The target is a nuclear transport factor 2 family protein from Bacteroidota.

Target sequence: MNTTVEQILMHHLIAFGDNNLDEILKDYTPESVIMTPNGTVKGLTEIQGFFEDFFEAIPTGSAFSMQQKIIEGNVAYIAWASKSNSVEIPMGTDTFVFEGDKIQYHTVADYRL

Starting nanobody, numbered sequentially along its chain: EVQLVESGGGLVQPGRSLTLSCAASGFTFNKVLMTWYRQAPGKQRELVAFIYGGITYLADSVKGRFTISRDNAKNSIYLQMNSLRPEDTALYYCAAATPRSLRDKNYYMYWGQGTQVTVSS

Structure prediction before any mutation:
Amino acid sequence: MNTTVEQILMHHLIAFGDNNLDEILKDYTPESVIMTPNGTVKGLTEIQGFFEDFFEAIPTGSAFSMQQKIIEGNVAYIAWASKSNSVEIPMGTDTFVFEGDKIQYHTVADYRL
Amino acid sequence: EVQLVESGGGLVQPGRSLTLSCAASGFTFNKVLMTWYRQAPGKQRELVAFIYGGITYLADSVKGRFTISRDNAKNSIYLQMNSLRPEDTALYYCAAATPRSLRDKNYYMYWGQGTQVTVSS
Repeated sequence: MNTTVEQILMHHLIAFGDNNLDEILKDYTPESVIMTPNGTVKGLTEIQGFFEDFFEAIPTGSAFSMQQKIIEGNVAYIAWASKSNSVEIPMGTDTFVFEGDKIQYHTVADYRL
Repeated sequence: EVQLVESGGGLVQPGRSLTLSCAASGFTFNKVLMTWYRQAPGKQRELVAFIYGGITYLADSVKGRFTISRDNAKNSIYLQMNSLRPEDTALYYCAAATPRSLRDKNYYMYWGQGTQVTVSS
């Protein structure tokens, strides 16, 4: 683990893979914003709901293949594919903008079959 | 005591395949980030792949040629290396990190001794 951004990104991915909401929320603040094709999700309560919905689609043990990981300063980008028993997502992307060891802004989009 | 032991390295011709394995002992395997690194002489160590549960990642330089897998019952991970190239020549290491340590920046990584892969005519 080489940088604070990379270290927290790895924590975030592991917490997501475990469907561990408490650990996921440690990477955000009350001021954090997730931006999606369907609108914005602002604050810890709304971010919790966003991830609960994602966990229904991609429960623990689902295949989750990271196809790209790029870090530039305080910005991280990932591209991925995932398949669960209920959904196949051939492409998803996230961008994370960090402020210190917290995600300040997070964009996310995926395409589901 | 945690130990990681790599095996499966060797001398191969370009275009051939090898499977590396990393056997872990001394901990419960299911909640550990497992990673393959490699280091060629005179170069910096580079991340090749990692696996945690169902999450996998392969670096751009090996994407499409290598795959990573895990067998929790055998406490082992594997790196399947296909279409090997001379630039894949390196000492390959496995490493393990616990999830708890990743946030506090003061975490323990466990390292194997490495297994040499040499790709040449």

All structures and binding effects here are computed predictions, and experiments might show something different.

## Variant 1: position 104

Problem: What happens when we change the binder's aspartate 104 to serine, in CDR3?

Solution: Computed binding goes up. Asp104 has no lasting contact with the target, whereas Ser104 makes a hydrogen bond through its backbone to target Gln7. Because the bond uses the backbone, the benefit may come from removing a charge and letting the loop settle. This variant becomes the incumbent, the design on which further edits are made.

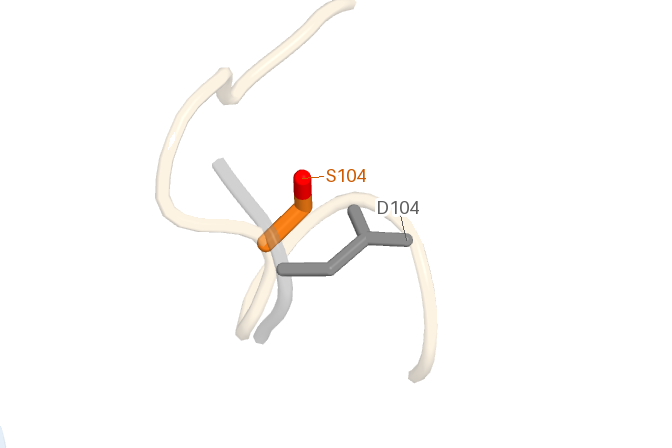
Aspartate 104 to serine, with the old side chain gray and the new one orange; target residues, blue in close-ups, are too distant to appear here. Each close-up shows one of several predicted models, with close polar atoms joined by dashes; the discussion ignores those that don't recur across predictions.

## Variant 2: position 103

Problem: Next door in CDR3, how does arginine 103 to asparagine fare?

Solution: The variant is predicted to bind more weakly than the incumbent. Arg103 lies against target Ile8, His11 and Lys26, forms salt bridges with Asp27 and Asp101, and hydrogen-bonds to the Asp101 backbone. The shorter, neutral asparagine only grazes target Glu23 and Lys26, and binder Leu102 and Tyr107 lose contacts too. Arginine's network apparently outweighs any repulsion from nearby target Lys102.

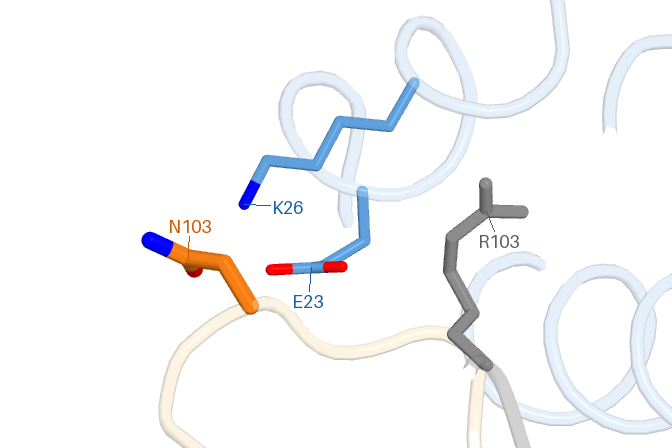
Arginine 103 to asparagine beside target Glu23 and Lys26, with the old binder laid onto the new pose.

## Variant 3: position 103

Problem: And if we change arginine 103 to glycine?

Solution: This is a predicted loss. With no side chain, the position gives up both salt bridges and scarcely reaches target Glu23 and Lys26. The pose shifts: binder Tyr107 meets target Met10, but binder Leu102 lets go of target Gln7, Met10 and His11. Both replacements suggest that Arg103 anchors the surrounding loop, and it stays.

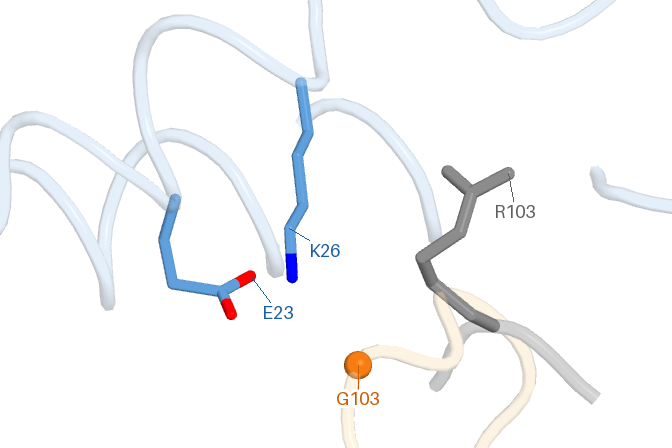
Arginine 103 to glycine near target Glu23 and Lys26, with the old binder superimposed on the new pose.

## Variant 4: position 54

Problem: In the binder's CDR2, what follows from glycine 54 to aspartate?

Solution: Computed binding goes down sharply. The backbone hydrogen bond to target Phe64 survives and Asp54 adds a contact with target Gly61, while binder Phe50 loses touch with target Met66. These changes hardly explain so large a loss. Glycine may permit a backbone shape that aspartate strains, or the charge may be poorly accommodated.

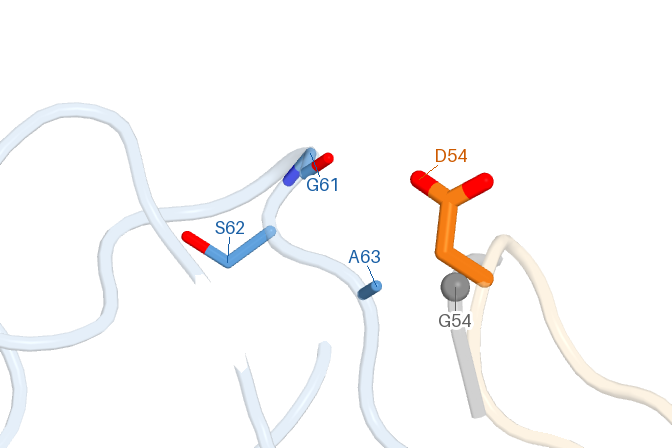
Glycine 54 to aspartate, with target Gly61, Ser62 and Ala63.

## Variant 5: position 99

Problem: What would you expect from proline 99 to arginine, in CDR3?

Solution: The prediction is weaker binding. Pro99 rests on target Ile14, whereas Arg99 forms a salt bridge with target Glu23, close to the like charge of Lys26. The binder moves, and its Lys105 gains a salt bridge to target Asp27, but its Leu33 and Phe50 come off target Met10 and its Leu102 loses the bond to target Gln7. The new charge pairs seem a poor exchange for that hydrophobic packing.

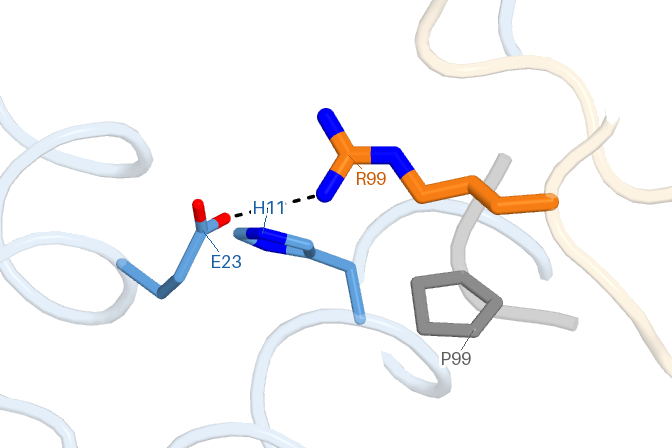
Proline 99 to arginine near target His11 and Glu23, with the old binder laid onto the new pose.

## Variant 6: position 50

Problem: How does the binder respond to phenylalanine 50 to aspartate, in CDR2?

Solution: There is a large predicted loss. Phe50 sits against target Met10 and Met66, two nonpolar side chains well suited to an aromatic ring. With aspartate, the binder cannot be placed reliably, so we have no new contacts to read. A likely cause is the cost of putting a small, strongly hydrated charge against a greasy surface.

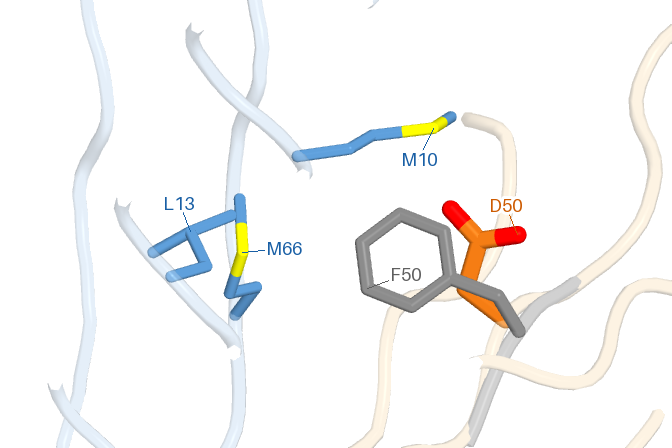
Phenylalanine 50 to aspartate, with the variant laid onto the incumbent's pose beside target Met10, Leu13 and Met66.

## Variant 7: position 57

Problem: Further along CDR2, what does tyrosine 57 to glutamate do?

Solution: The variant is predicted to bind far more weakly. Tyr57 lies against target Met66 and Lys69. You might imagine glutamate pairing with that lysine, but no dependable bound arrangement emerges. The ring probably supplies a broad surface for the methionine and the lysine's hydrocarbon stem, which glutamate cannot replace.

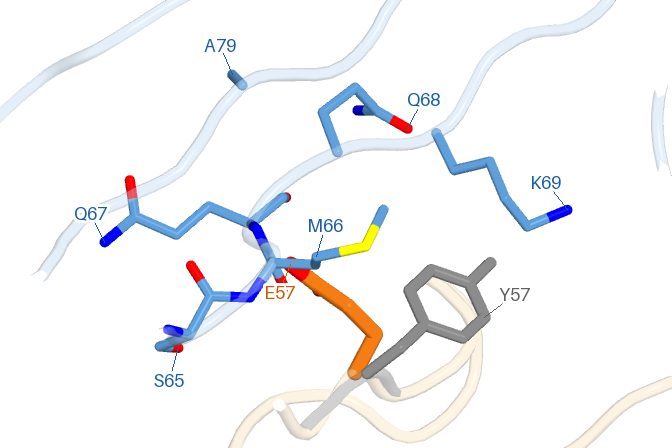
Tyrosine 57 to glutamate, with the variant placed on the incumbent's pose near target Ser65 through Lys69 and Ala79.

## Variant 8: position 50

Problem: Suppose we change the binder's phenylalanine 50 to histidine. What then?

Solution: Computed binding goes down steeply. His50 still touches target Met10, but lacks phenylalanine's contact with Met66. Histidine is smaller and more polar, so a ring alone appears insufficient. Together with the aspartate result, this suggests a need for a hydrophobic side chain that spans both methionines.

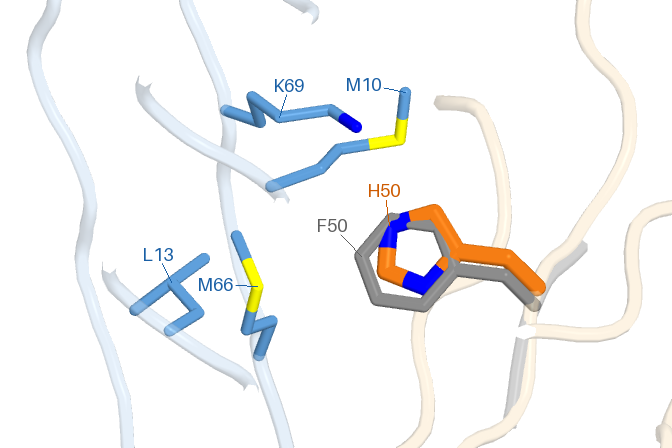
Phenylalanine 50 to histidine among target Met10, Leu13, Met66 and Lys69.

## Variant 9: position 57

Problem: Where does tyrosine 57 to threonine leave the binder?

Solution: It is predicted to bind more weakly. Thr57 keeps the contact with target Lys69 but not the one with Met66. Binder Phe50 also loses that methionine, and binder Gly54 and Thr56 lose their backbone hydrogen bonds to target Phe64. Tyrosine's bulk may therefore help hold CDR2 in line with the target strand.

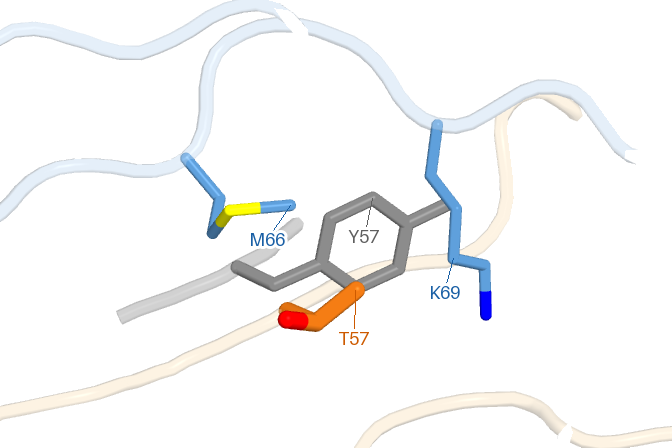
Tyrosine 57 to threonine, with target Met66 and Lys69.

## Variant 10: position 107

Problem: Back in CDR3, what is the effect of tyrosine 107 to glutamate?

Solution: We get a predicted gain. Tyr107 leans on target Gln7; Glu107 makes no persistent target contact, and binder Tyr108 takes over the packing against Gln7. Perhaps the neighbour fits there better while glutamate faces water, though the contacts do not settle the cause. The new incumbent carries Ser104 and Glu107.

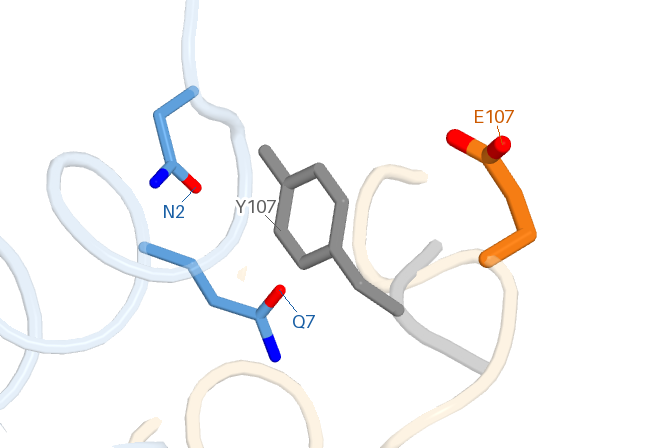
Tyrosine 107 to glutamate, with target Asn2 and Gln7.

## Variant 11: position 52

Problem: How does tyrosine 52 to arginine, in CDR2, compare with the incumbent?

Solution: Computed binding goes down a long way. Tyr52 contacts target Ile14 and Asp18 and hydrogen-bonds to the latter. Arg52 still meets Ile14 and forms a salt bridge with Asp18, yet binder Pro99 and Leu102 both lose their hold on Ile14. Pairing charges means partly stripping them of water, and here the bridge apparently cannot repay that cost and the loss of the ring.

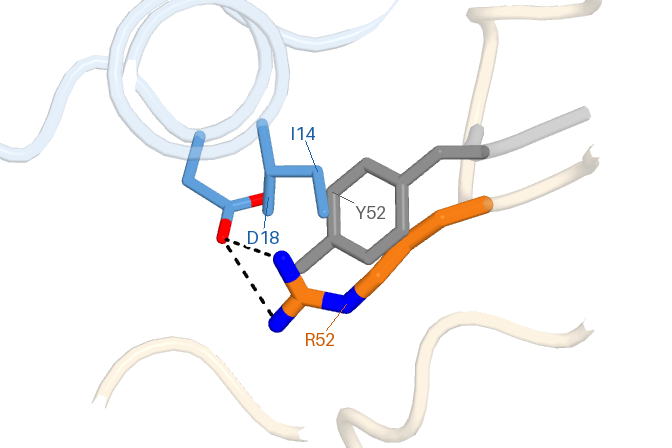
Tyrosine 52 to arginine beside target Ile14 and Asp18.

## Variant 12: position 99

Problem: What comes of proline 99 to alanine, in CDR3?

Solution: The variant is predicted to bind more tightly. Proline's packing against target Ile14 gives way to faint contacts with His11, Ile14 and Glu23, while binder Phe50 gains target Leu13. A small residue here may let the hydrophobic centre of the interface seat better, where the long, charged arginine disturbs it. Ala99 joins Ser104 and Glu107 in the incumbent.

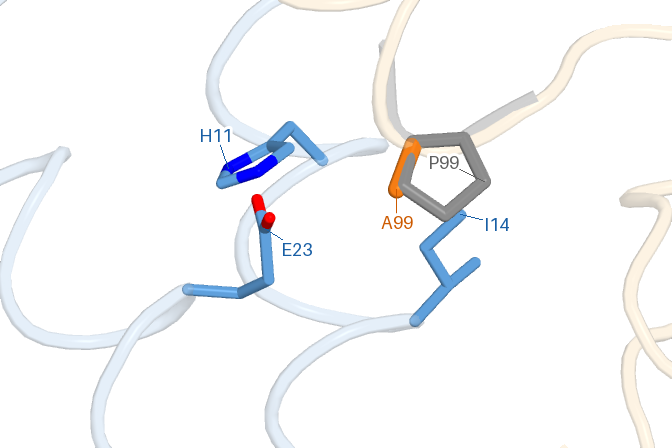
Proline 99 to alanine, with target His11, Ile14 and Glu23.

## Variant 13: position 57

Problem: What do you predict for the binder's tyrosine 57 to arginine?

Solution: The predicted loss is large. Arg57 keeps target Met66, touches Gln68 and hydrogen-bonds to the Gln67 backbone, but leaves Lys69. Elsewhere, binder Leu47 loses target Met10 and binder Phe50 loses target Leu13. Both charged replacements cost more than threonine does, which suggests that this site prefers a neutral side chain, ideally a broad one.

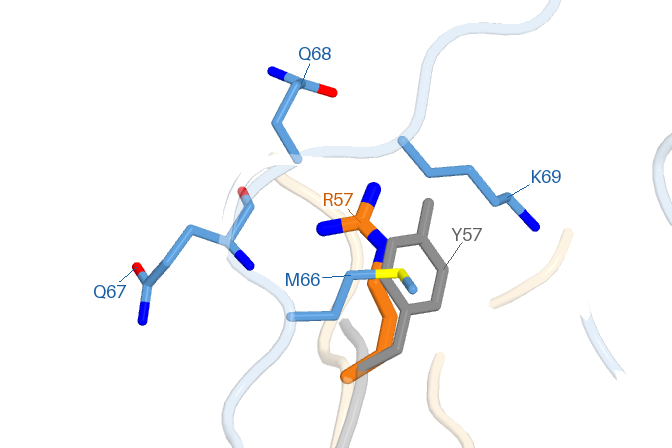
Tyrosine 57 to arginine alongside target Met66, Gln67, Gln68 and Lys69.

## Variant 14: position 52

Problem: What if the CDR2 edit is tyrosine 52 to phenylalanine?

Solution: Computed binding is about unchanged, and the incumbent stays. Phe52 cannot hydrogen-bond to target Asp18 as tyrosine does, but it lies against Ile14, Gly17 and Asp18. Binder Lys31 and Ala99 gain packing on target Asp18 and Glu23, respectively. The hydroxyl seems dispensable while the ring remains, although the added contacts may offset its removal.

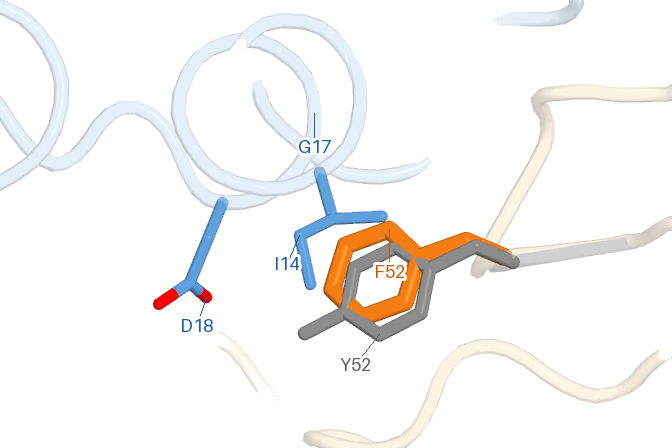
Tyrosine 52 to phenylalanine, with target Ile14, Gly17 and Asp18.

## Variant 15: position 104

Problem: In CDR3, how does serine 104 to glutamine turn out?

Solution: Predicted binding holds roughly level, so Ser104 is kept. Either residue bonds to target Gln7 through its backbone. Binder Leu47 loses target Met10, and binder Arg103 loses target Ile8 and its bond to the Lys26 backbone, at no evident cost. That two neutral residues perform alike supports the idea that aspartate's charge is the drawback here.

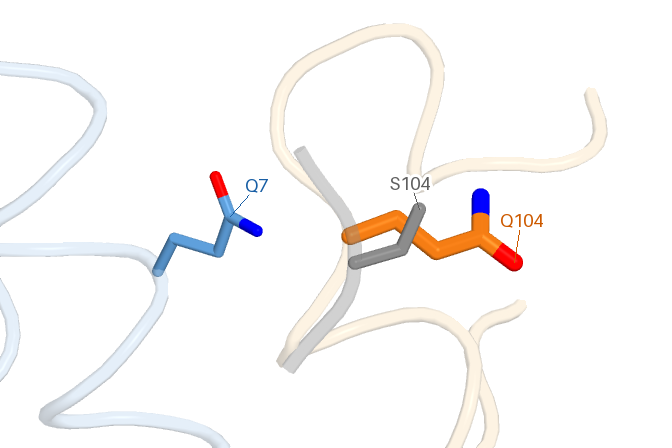
Serine 104 to glutamine near target Gln7.

## Variant 16: position 52

Problem: What results from changing the binder's tyrosine 52 to lysine?

Solution: Computed binding goes down. Like arginine, Lys52 keeps target Ile14 and trades the hydrogen bond with Asp18 for a salt bridge. Binder Lys31 loses its own bridge to that aspartate, so one charge pair merely replaces another. Binder Leu47 also loses target Met10, and binder Arg103 its bond to the target Asp101 backbone. Across all three replacements, the ring appears to matter more than a complementary charge.

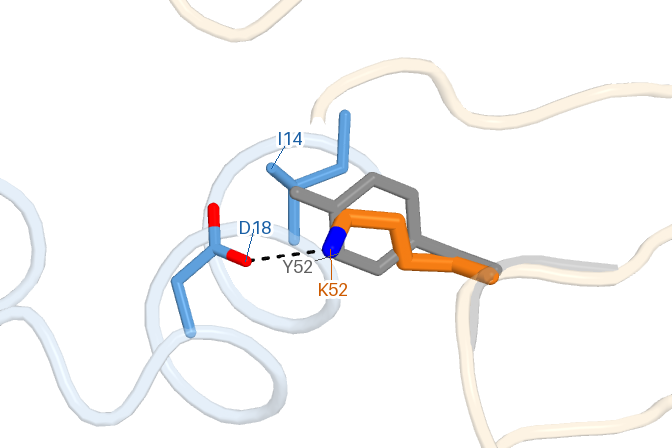
Tyrosine 52 to lysine beside target Ile14 and Asp18.

## What the predictions favor

The best design overall combines aspartate 104 to serine, tyrosine 107 to glutamate and proline 99 to alanine. It is predicted to bind far more tightly than the start, with a confidently modelled interface.

Its sequence: EVQLVESGGGLVQPGRSLTLSCAASGFTFNKVLMTWYRQAPGKQRELVAFIYGGITYLADSVKGRFTISRDNAKNSIYLQMNSLRPEDTALYYCAAATARSLRSKNEYMYWGQGTQVTVSS

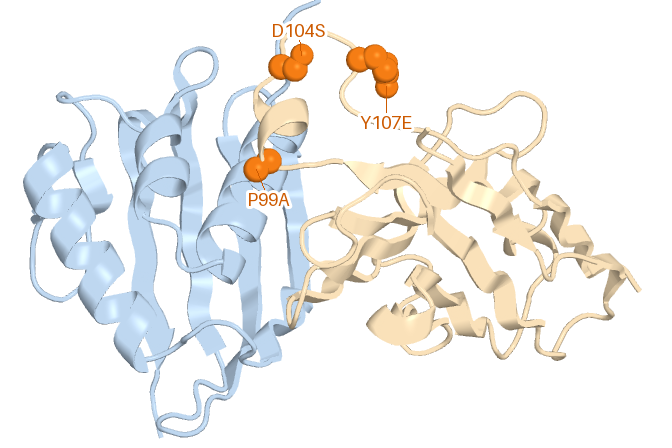
The whole final complex, with the target pale blue, the binder pale orange, and the side chains of binder Ala99, Ser104 and Glu107 as orange spheres.

The predictions favor a binder that covers target Met10, Leu13, Ile14 and Met66 with hydrophobic surface. Three CDR2 rings carry much of this: phenylalanine at 50, tyrosine or phenylalanine at 52, and tyrosine at 57. Binder Leu33 and Leu102 add packing, though no variant tests them. Alongside, binder Gly54 and Thr56 pair backbone to backbone with the target strand bearing Phe64 and Met66, and glycine is strongly preferred to aspartate at 54.

In CDR3, the predictions favor arginine at 103, whose length and charge let it reach target Asp27 and Asp101. Around it they prefer a small residue at 99, a neutral polar one at 104, and glutamate over tyrosine at 107. They argue against shortening Arg103, against smaller polar residues at 50 or 57, and against replacing any of the three rings with a charged side chain, even one that makes a salt bridge.